# A nanobody against the RNA polymerase sigma factor SigI

The starting design was a nanobody that rested CDR1 and CDR3 against a mostly helical patch of its target, SigI.

Target sequence: MSANQMTLGGAFNIPLENNISQVQQGNEILRNSIIESYKPFIKKVVSKVCNRFIDQTMDEFSVGLVAFNEAINQYQNGQGSKFLTFADMVIRRRIIDFIRKESRQVRHIYLDQTKPSDENTMEESFIEQQAAIDHYEEQRRIQERTEQIESYRALLLDYGITFDVLSKHCPKHADARENAKVSAKLLVEHKELVAYLKKKKQLPIKDLLQFVSCSRKTIERNRKYIIALALIYIGGFSALRSYIEPEMETVQ

Starting nanobody: DVQLQESGGGSVQAGGSLTLSCTASGLYAWYSDMGWYRQAPGKERELIATITSDGTTNYKDSVQGRFIITRDNTGDNTKSTVTLQMNRLKPEDTAVYYCNTRNDFTGRQTWGQGTRVTVSS

Structure prediction before any mutation:
Amino acid sequence: MSANQMTLGGAFNIPLENNISQVQQGNEILRNSIIESYKPFIKKVVSKVCNRFIDQTMDEFSVGLVAFNEAINQYQNGQGSKFLTFADMVIRRRIIDFIRKESRQVRHIYLDQTKPSDENTMEESFIEQQAAIDHYEEQRRIQERTEQIESYRALLLDYGITFDVLSKHCPKHADARENAKVSAKLLVEHKELVAYLKKKKQLPIKDLLQFVSCSRKTIERNRKYIIALALIYIGGFSALRSYIEPEMETVQ
Amino acid sequence: DVQLQESGGGSVQAGGSLTLSCTASGLYAWYSDMGWYRQAPGKERELIATITSDGTTNYKDSVQGRFIITRDNTGDNTKSTVTLQMNRLKPEDTAVYYCNTRNDFTGRQTWGQGTRVTVSS
Repeated sequence: MSANQMTLGGAFNIPLENNISQVQQGNEILRNSIIESYKPFIKKVVSKVCNRFIDQTMDEFSVGLVAFNEAINQYQNGQGSKFLTFADMVIRRRIIDFIRKESRQVRHIYLDQTKPSDENTMEESFIEQQAAIDHYEEQRRIQERTEQIESYRALLLDYGITFDVLSKHCPKHADARENAKVSAKLLVEHKELVAYLKKKKQLPIKDLLQFVSCSRKTIERNRKYIIALALIYIGGFSALRSYIEPEMETVQ
Repeated sequence: DVQLQESGGGSVQAGGSLTLSCTASGLYAWYSDMGWYRQAPGKERELIATITSDGTTNYKDSVQGRFIITRDNTGDNTKSTVTLQMNRLKPEDTAVYYCNTRNDFTGRQTWGQGTRVTVSS
């Protein structure tokens, strides 16, 4: 592959996002190539936020260029957005902050406001700013959930449990699911039961029966589901816990 | 995740004492190991004391005999409070002190915001 193919958005058959990963691993030659190749994108984003023409000599372009480089460092593939969508958001936030700091240079900004169509552009800029903030916060929530799901999956494997197995062993009726949640909560409230679970990788059915109101057969039938719920509580999977038990947060 | 609330810290003359406190909150707080780290200006963060969920303690040599870590688990599993009693403080103990928890099941760690301790000569 020639260097020209890399500067045109990466090597043959390599998505831009894979090239970002290589840059994050230390490929500084590729970093510089990507930044140079995407200067037109940076100009477009900065010009749209500023609602005026921007060239490479202006402070706004330099802010956008720094923001684009930071986006390269911060990007995490698989978080639901493509790199350029993420970079757009990072650049917009940095430019908005810059404009607010430079508000005393109103003369420069007012010279770029000319026609009634600018009113729609200004309103769209505020809407875009709010949408960028909302998108950033949603990306953080998605990343937290993804990390917890992966950690939970790994923990479940220590107990011989997969998500496929859980889907097949999930109680069909809401009453049975609620009973399993109660059983898991009673388990996690007793240190000796939790110690048994950690050591043996098995539900302490005999001792758990002293605290629950359901039959041994019910506990045995639902044992994998009860273990899975207990591990959510014990493992501190707060993002997963609030999905399952939103009322627990108000009782604390 | 465990919620952490730190307290204590401040300024004291050499030879004095301070007590730091860290409360871990959450349904599983009992099942977390807890400890204290510190970071002096221009230096790397260092582990200085740990206490397991069942009370086993370990100390870095530089604080052994001067610092005492204790743990108070209440009658339920929603809170655990760790206290670091720092005695015979030296100017070298000046640092930001961080509470840390480590989940026994996942190994996942949670950090406090940090508490400044300044020891004047």

Numbering runs sequentially along each chain, not by an antibody scheme. All structures and binding outcomes here were predicted by computer, not measured.

The binder's CDR1 lay against the target's Val188, Lys191, Val194 and Tyr233 through Gly236. In CDR3, Phe105 sat among the target's Val194, Lys198, Leu231 and Ile234, while Asn103 and Arg108 hydrogen-bonded to the target backbone from Ile234 to Gly236.

## CDR3 and the neighbouring CDR1

The replacement T106L, in CDR3, made the modelled interaction much weaker. Thr106 had packed against the target's Gly235 and Phe237, whereas the leucine variant had no reliable pose. Leucine is larger and lacks a hydroxyl, and either difference could have mattered.

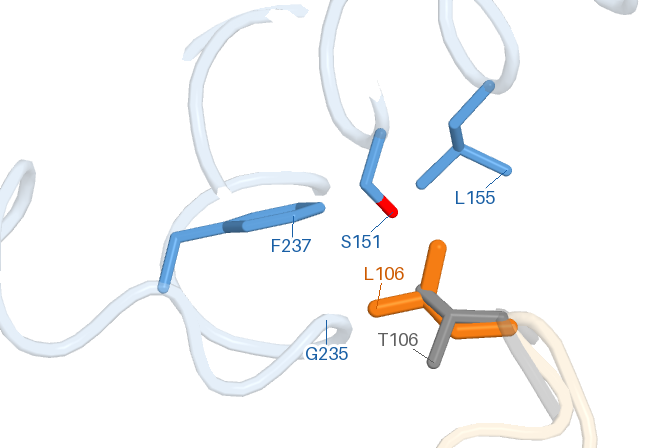
T106L overlaid on the earlier pose near target Gly235 and Phe237, with the old side chain gray, the new one orange and target residues blue. These views use one predicted model apiece and draw its polar contacts as dashes; a bond that most other predictions lack is treated as absent in the text.

Y28F, in CDR1, left predicted binding about the same. Tyr28 had leaned on the target's Tyr233, Ile234 and Gly236, but phenylalanine only grazed the first two. The pose shifted and the binder's Arg108 lost its hydrogen bond to Gly236, at little apparent cost. The starting design remained the current lead.

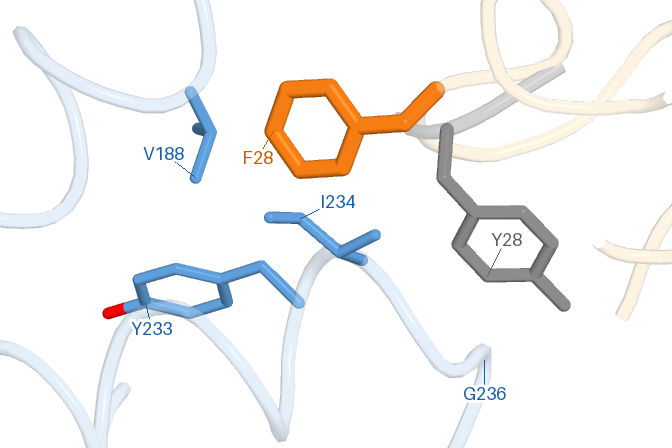
Y28F beside target Tyr233, Ile234 and Gly236.

With F105Y in CDR3, the nanobody became far less likely to bind, by the model. Phenylalanine's contacts gave way to an uncertain pose. Tyrosine adds only a hydroxyl, which suggests that the largely hydrophobic pocket could not accommodate a longer ring with a polar tip.

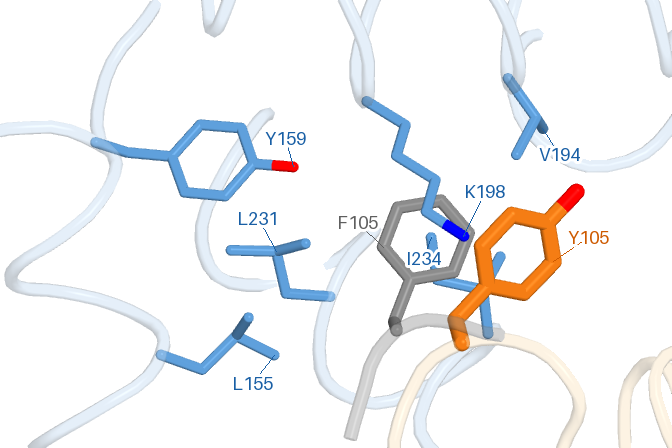
F105Y with target Val194, Lys198, Leu231 and Ile234.

L27E/F105E, spanning both loops, came out far behind in the prediction. Leu27 had touched the target's Tyr233 and Phe105 had occupied the pocket, but with two glutamates no dependable pose emerged. Burying charge is costly, although neither replacement could be blamed individually.

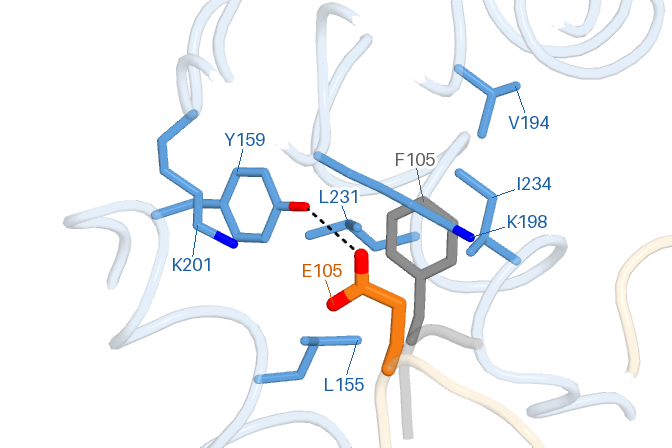
F105E near target Val194, Lys198, Leu231 and Ile234.

The CDR3 pair D104Y/F105D gave a poorer predicted binder. Asp104 had only brushed the target's Lys198, and Tyr104 found no lasting contact. Asp105 traded phenylalanine's packing for a salt bridge to Lys198, and the binder's Tyr31 picked up Ile234. These gains may not have repaid the lost hydrophobic contact.

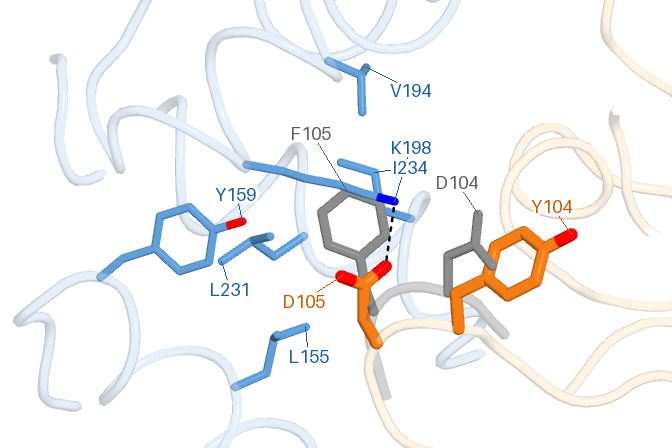
D104Y/F105D around target Lys198, Leu231 and Ile234.

L27Q/F105L strengthened the modelled interaction and became the current lead. In a shifted pose, position 27 moved from the target's Tyr233 to Arg241. Leu105 kept Lys198 and Ile234 and reached Leu155, giving up Val194 and Leu231. The binder's Tyr31 also took over from Tyr28 against Ile234. Leucine plausibly suited the pocket by being compact and still nonpolar, but the credit belonged to the pair.

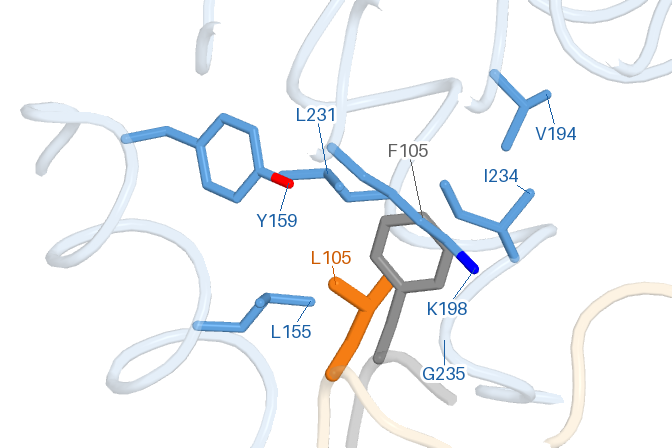
F105L among target Leu155, Lys198 and Ile234.

## CDR3 beside the target's Gly235

T106S came out ahead in the prediction and was carried forward. Where threonine had simply packed, serine hydrogen-bonded to the backbone of the target's Gly235 while still touching Phe237. The pose adjusted, bringing the binder's Leu105 against Gly235 too. Glycine leaves its backbone accessible, and dropping threonine's methyl group probably allowed a closer approach.

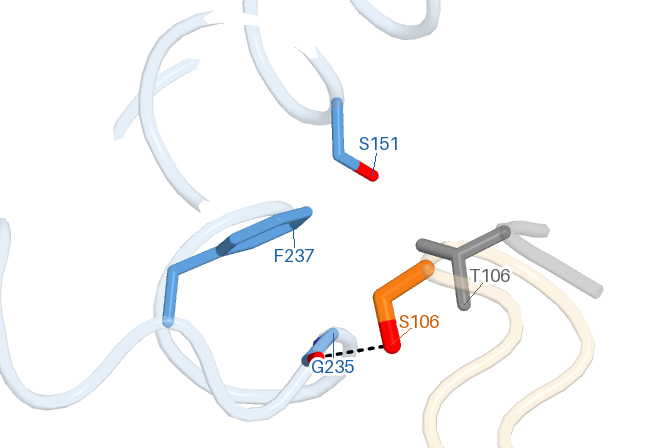
T106S next to target Gly235 and Phe237.

S106Q was a poorer predicted binder than the current lead. Glutamine kept the contact with the target's Phe237 but lost the Gly235 hydrogen bond as the pose moved. Being polar was apparently not enough, perhaps because the side chain was too long.

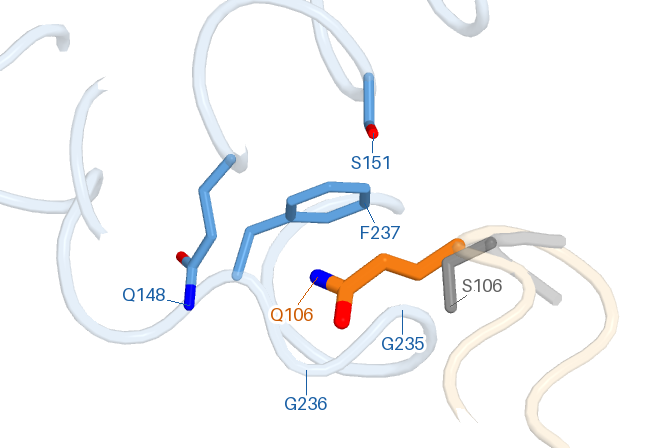
S106Q near target Gly235 and Phe237, with the previous binder overlaid on the new pose.

## CDR1, CDR2 and the backbone contacts of CDR3

A29I, in CDR1, made binding more likely by the model, and it joined the current lead. Neither alanine nor isoleucine touched the target consistently, but the backbone of the binder's Tyr31 gained a hydrogen bond to the target's Lys198. The bulkier side chain may have helped indirectly by shaping the loop.

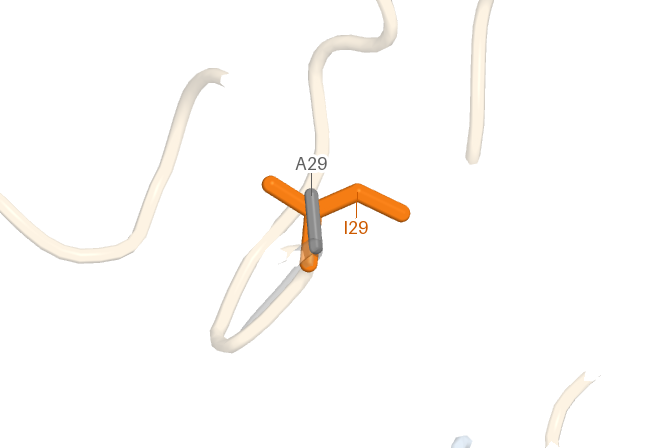
A29I, with no target residue close enough to be drawn.

Under S53T/N103T, in CDR2 and CDR3, the modelled interaction weakened sharply. Position 53 made no steady contact before or after. Asn103 had hydrogen-bonded to the backbone of the target's Ile234 and Gly235, whereas threonine only packed against Gly235. The pose changed, and the binder's Tyr31 lost its bond to Lys198. Losing the asparagine amide was the likelier cause, though it was not tested alone.

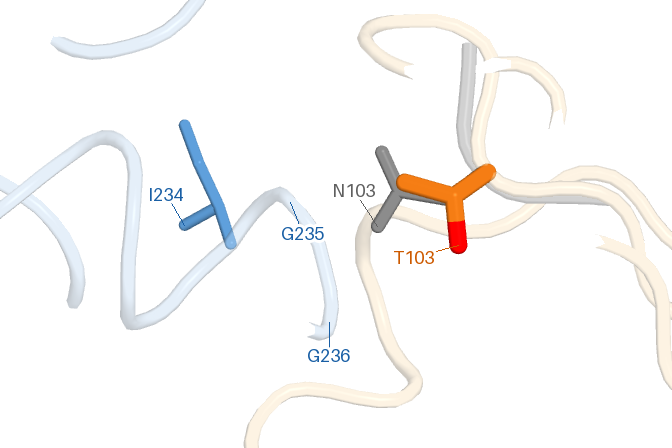
N103T near target Ile234 and Gly235, with the previous binder overlaid on the new pose.

S106R, in CDR3, fell far behind in the prediction. In the current lead, Ser106 hydrogen-bonded to the target's Gly235 and, through its own backbone, to Ser151. Arginine lost both bonds in a shifted pose, despite keeping Phe237, reaching Gln148 and bonding to the Gly236 backbone. As with leucine and glutamine, size seemed to be the problem.

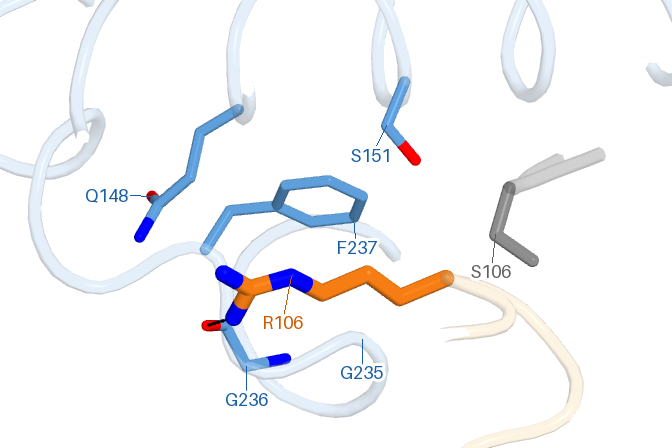
S106R among target Gln148, Ser151, Gly235, Gly236 and Phe237.

## The loops around the target's Lys191 and Lys198

The CDR1 replacement S32L produced a better predicted binder and became the current lead. Neither side chain held a contact with the target. However, the pose shifted so that the binder's Asp104 packed against Lys198 and Leu105 reached Leu231. The benefit was presumably indirect, and the contacts did not reveal how leucine caused the shift.

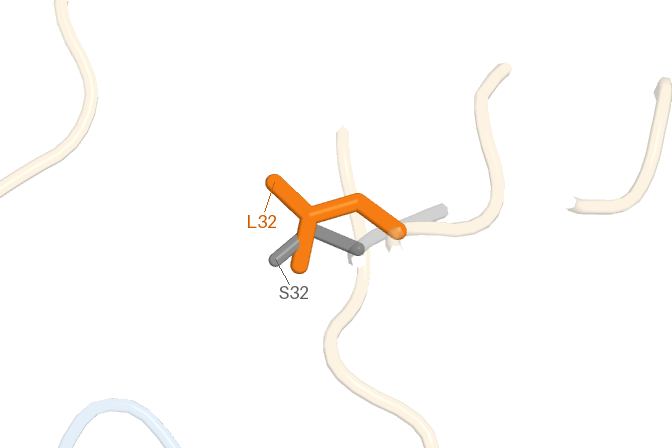
S32L, which had no target residue near enough to show.

D104T, in CDR3, left the nanobody much less likely to bind, according to the model. Aspartate had both packed against the target's Lys198 and formed a salt bridge with it, while neutral threonine offered only a hydrogen bond. As the pose moved, the binder's Leu105 lost Leu155 and Leu231, and Tyr31 lost Lys191. New contacts from the binder's Asp1, Trp30 and Ser106 did not compensate. The charge pair may have helped keep Leu105 seated.

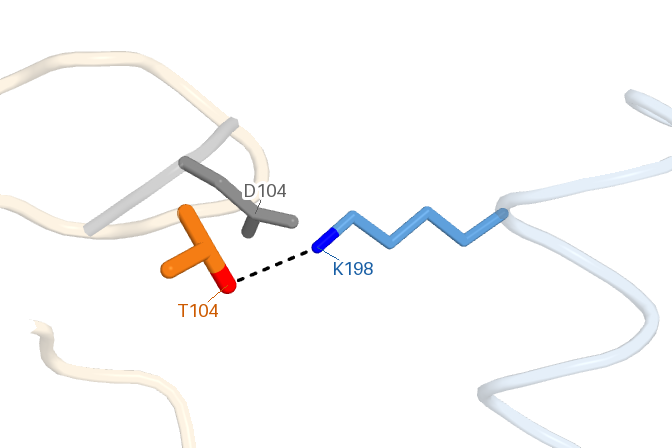
D104T facing target Lys198.

Predicted binding hardly changed with W30R in CDR1, which was not kept. Trp30 had no steady contact in the current lead, and arginine put a positive charge near the target's Lys191. In the shifted pose, the binder's Asn77 gained a hydrogen bond to Glu189 while Asp104 stopped packing against Lys198, so gains and losses may have cancelled.

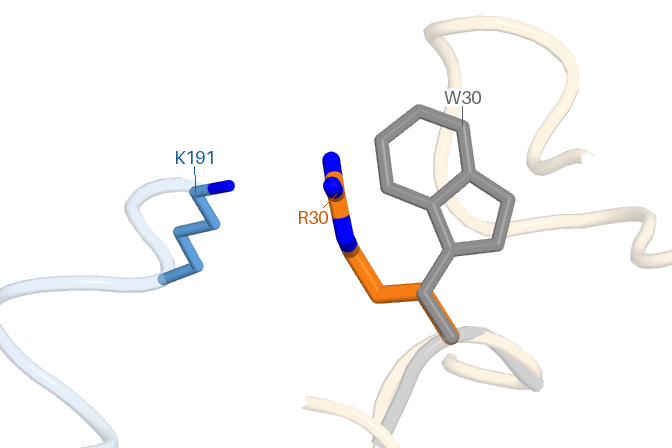
W30R near target Lys191.

## The whole interface

The best design carried L27Q/A29I/S32L/L105's parent replacement F105L, together with T106S. It was a far better predicted binder than the start, with a confidently modelled interface.

Final nanobody: DVQLQESGGGSVQAGGSLTLSCTASGQYIWYLDMGWYRQAPGKERELIATITSDGTTNYKDSVQGRFIITRDNTGDNTKSTVTLQMNRLKPEDTAVYYCNTRNDLSGRQTWGQGTRVTVSS

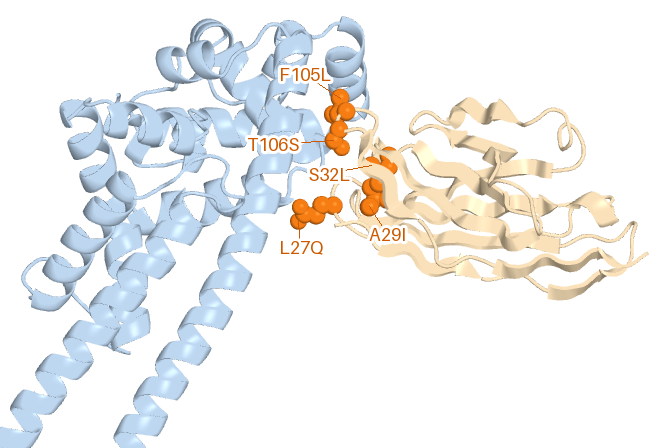
The final complex, with the target pale blue, the binder pale orange and side chains that differ from the start as orange spheres.

The predictions favored a compact hydrophobic residue at binder position 105, lying among the target's Leu155, Lys198, Leu231 and Ile234, with Asp104 beside it to pair with Lys198. The target backbone from Ile234 to Gly236 was best matched by hydrogen-bonding partners: Asn103, a small Ser106 and Arg108.

In CDR1, the favored design placed the aromatic Tyr28 and Tyr31 against the surface around the target's Val188 and Ile234, and Gln27 in a hydrogen bond with Arg241. Larger hydrophobic residues at 29 and 32 helped without steadily touching the target, while positions 28 and 30 each tolerated the one replacement tried.

The predictions argued against bulky side chains at 106, tyrosine at 105 and removing the charge at 104. Acids at 105 and threonine at 103 also looked unfavorable, although these were only tried alongside other replacements.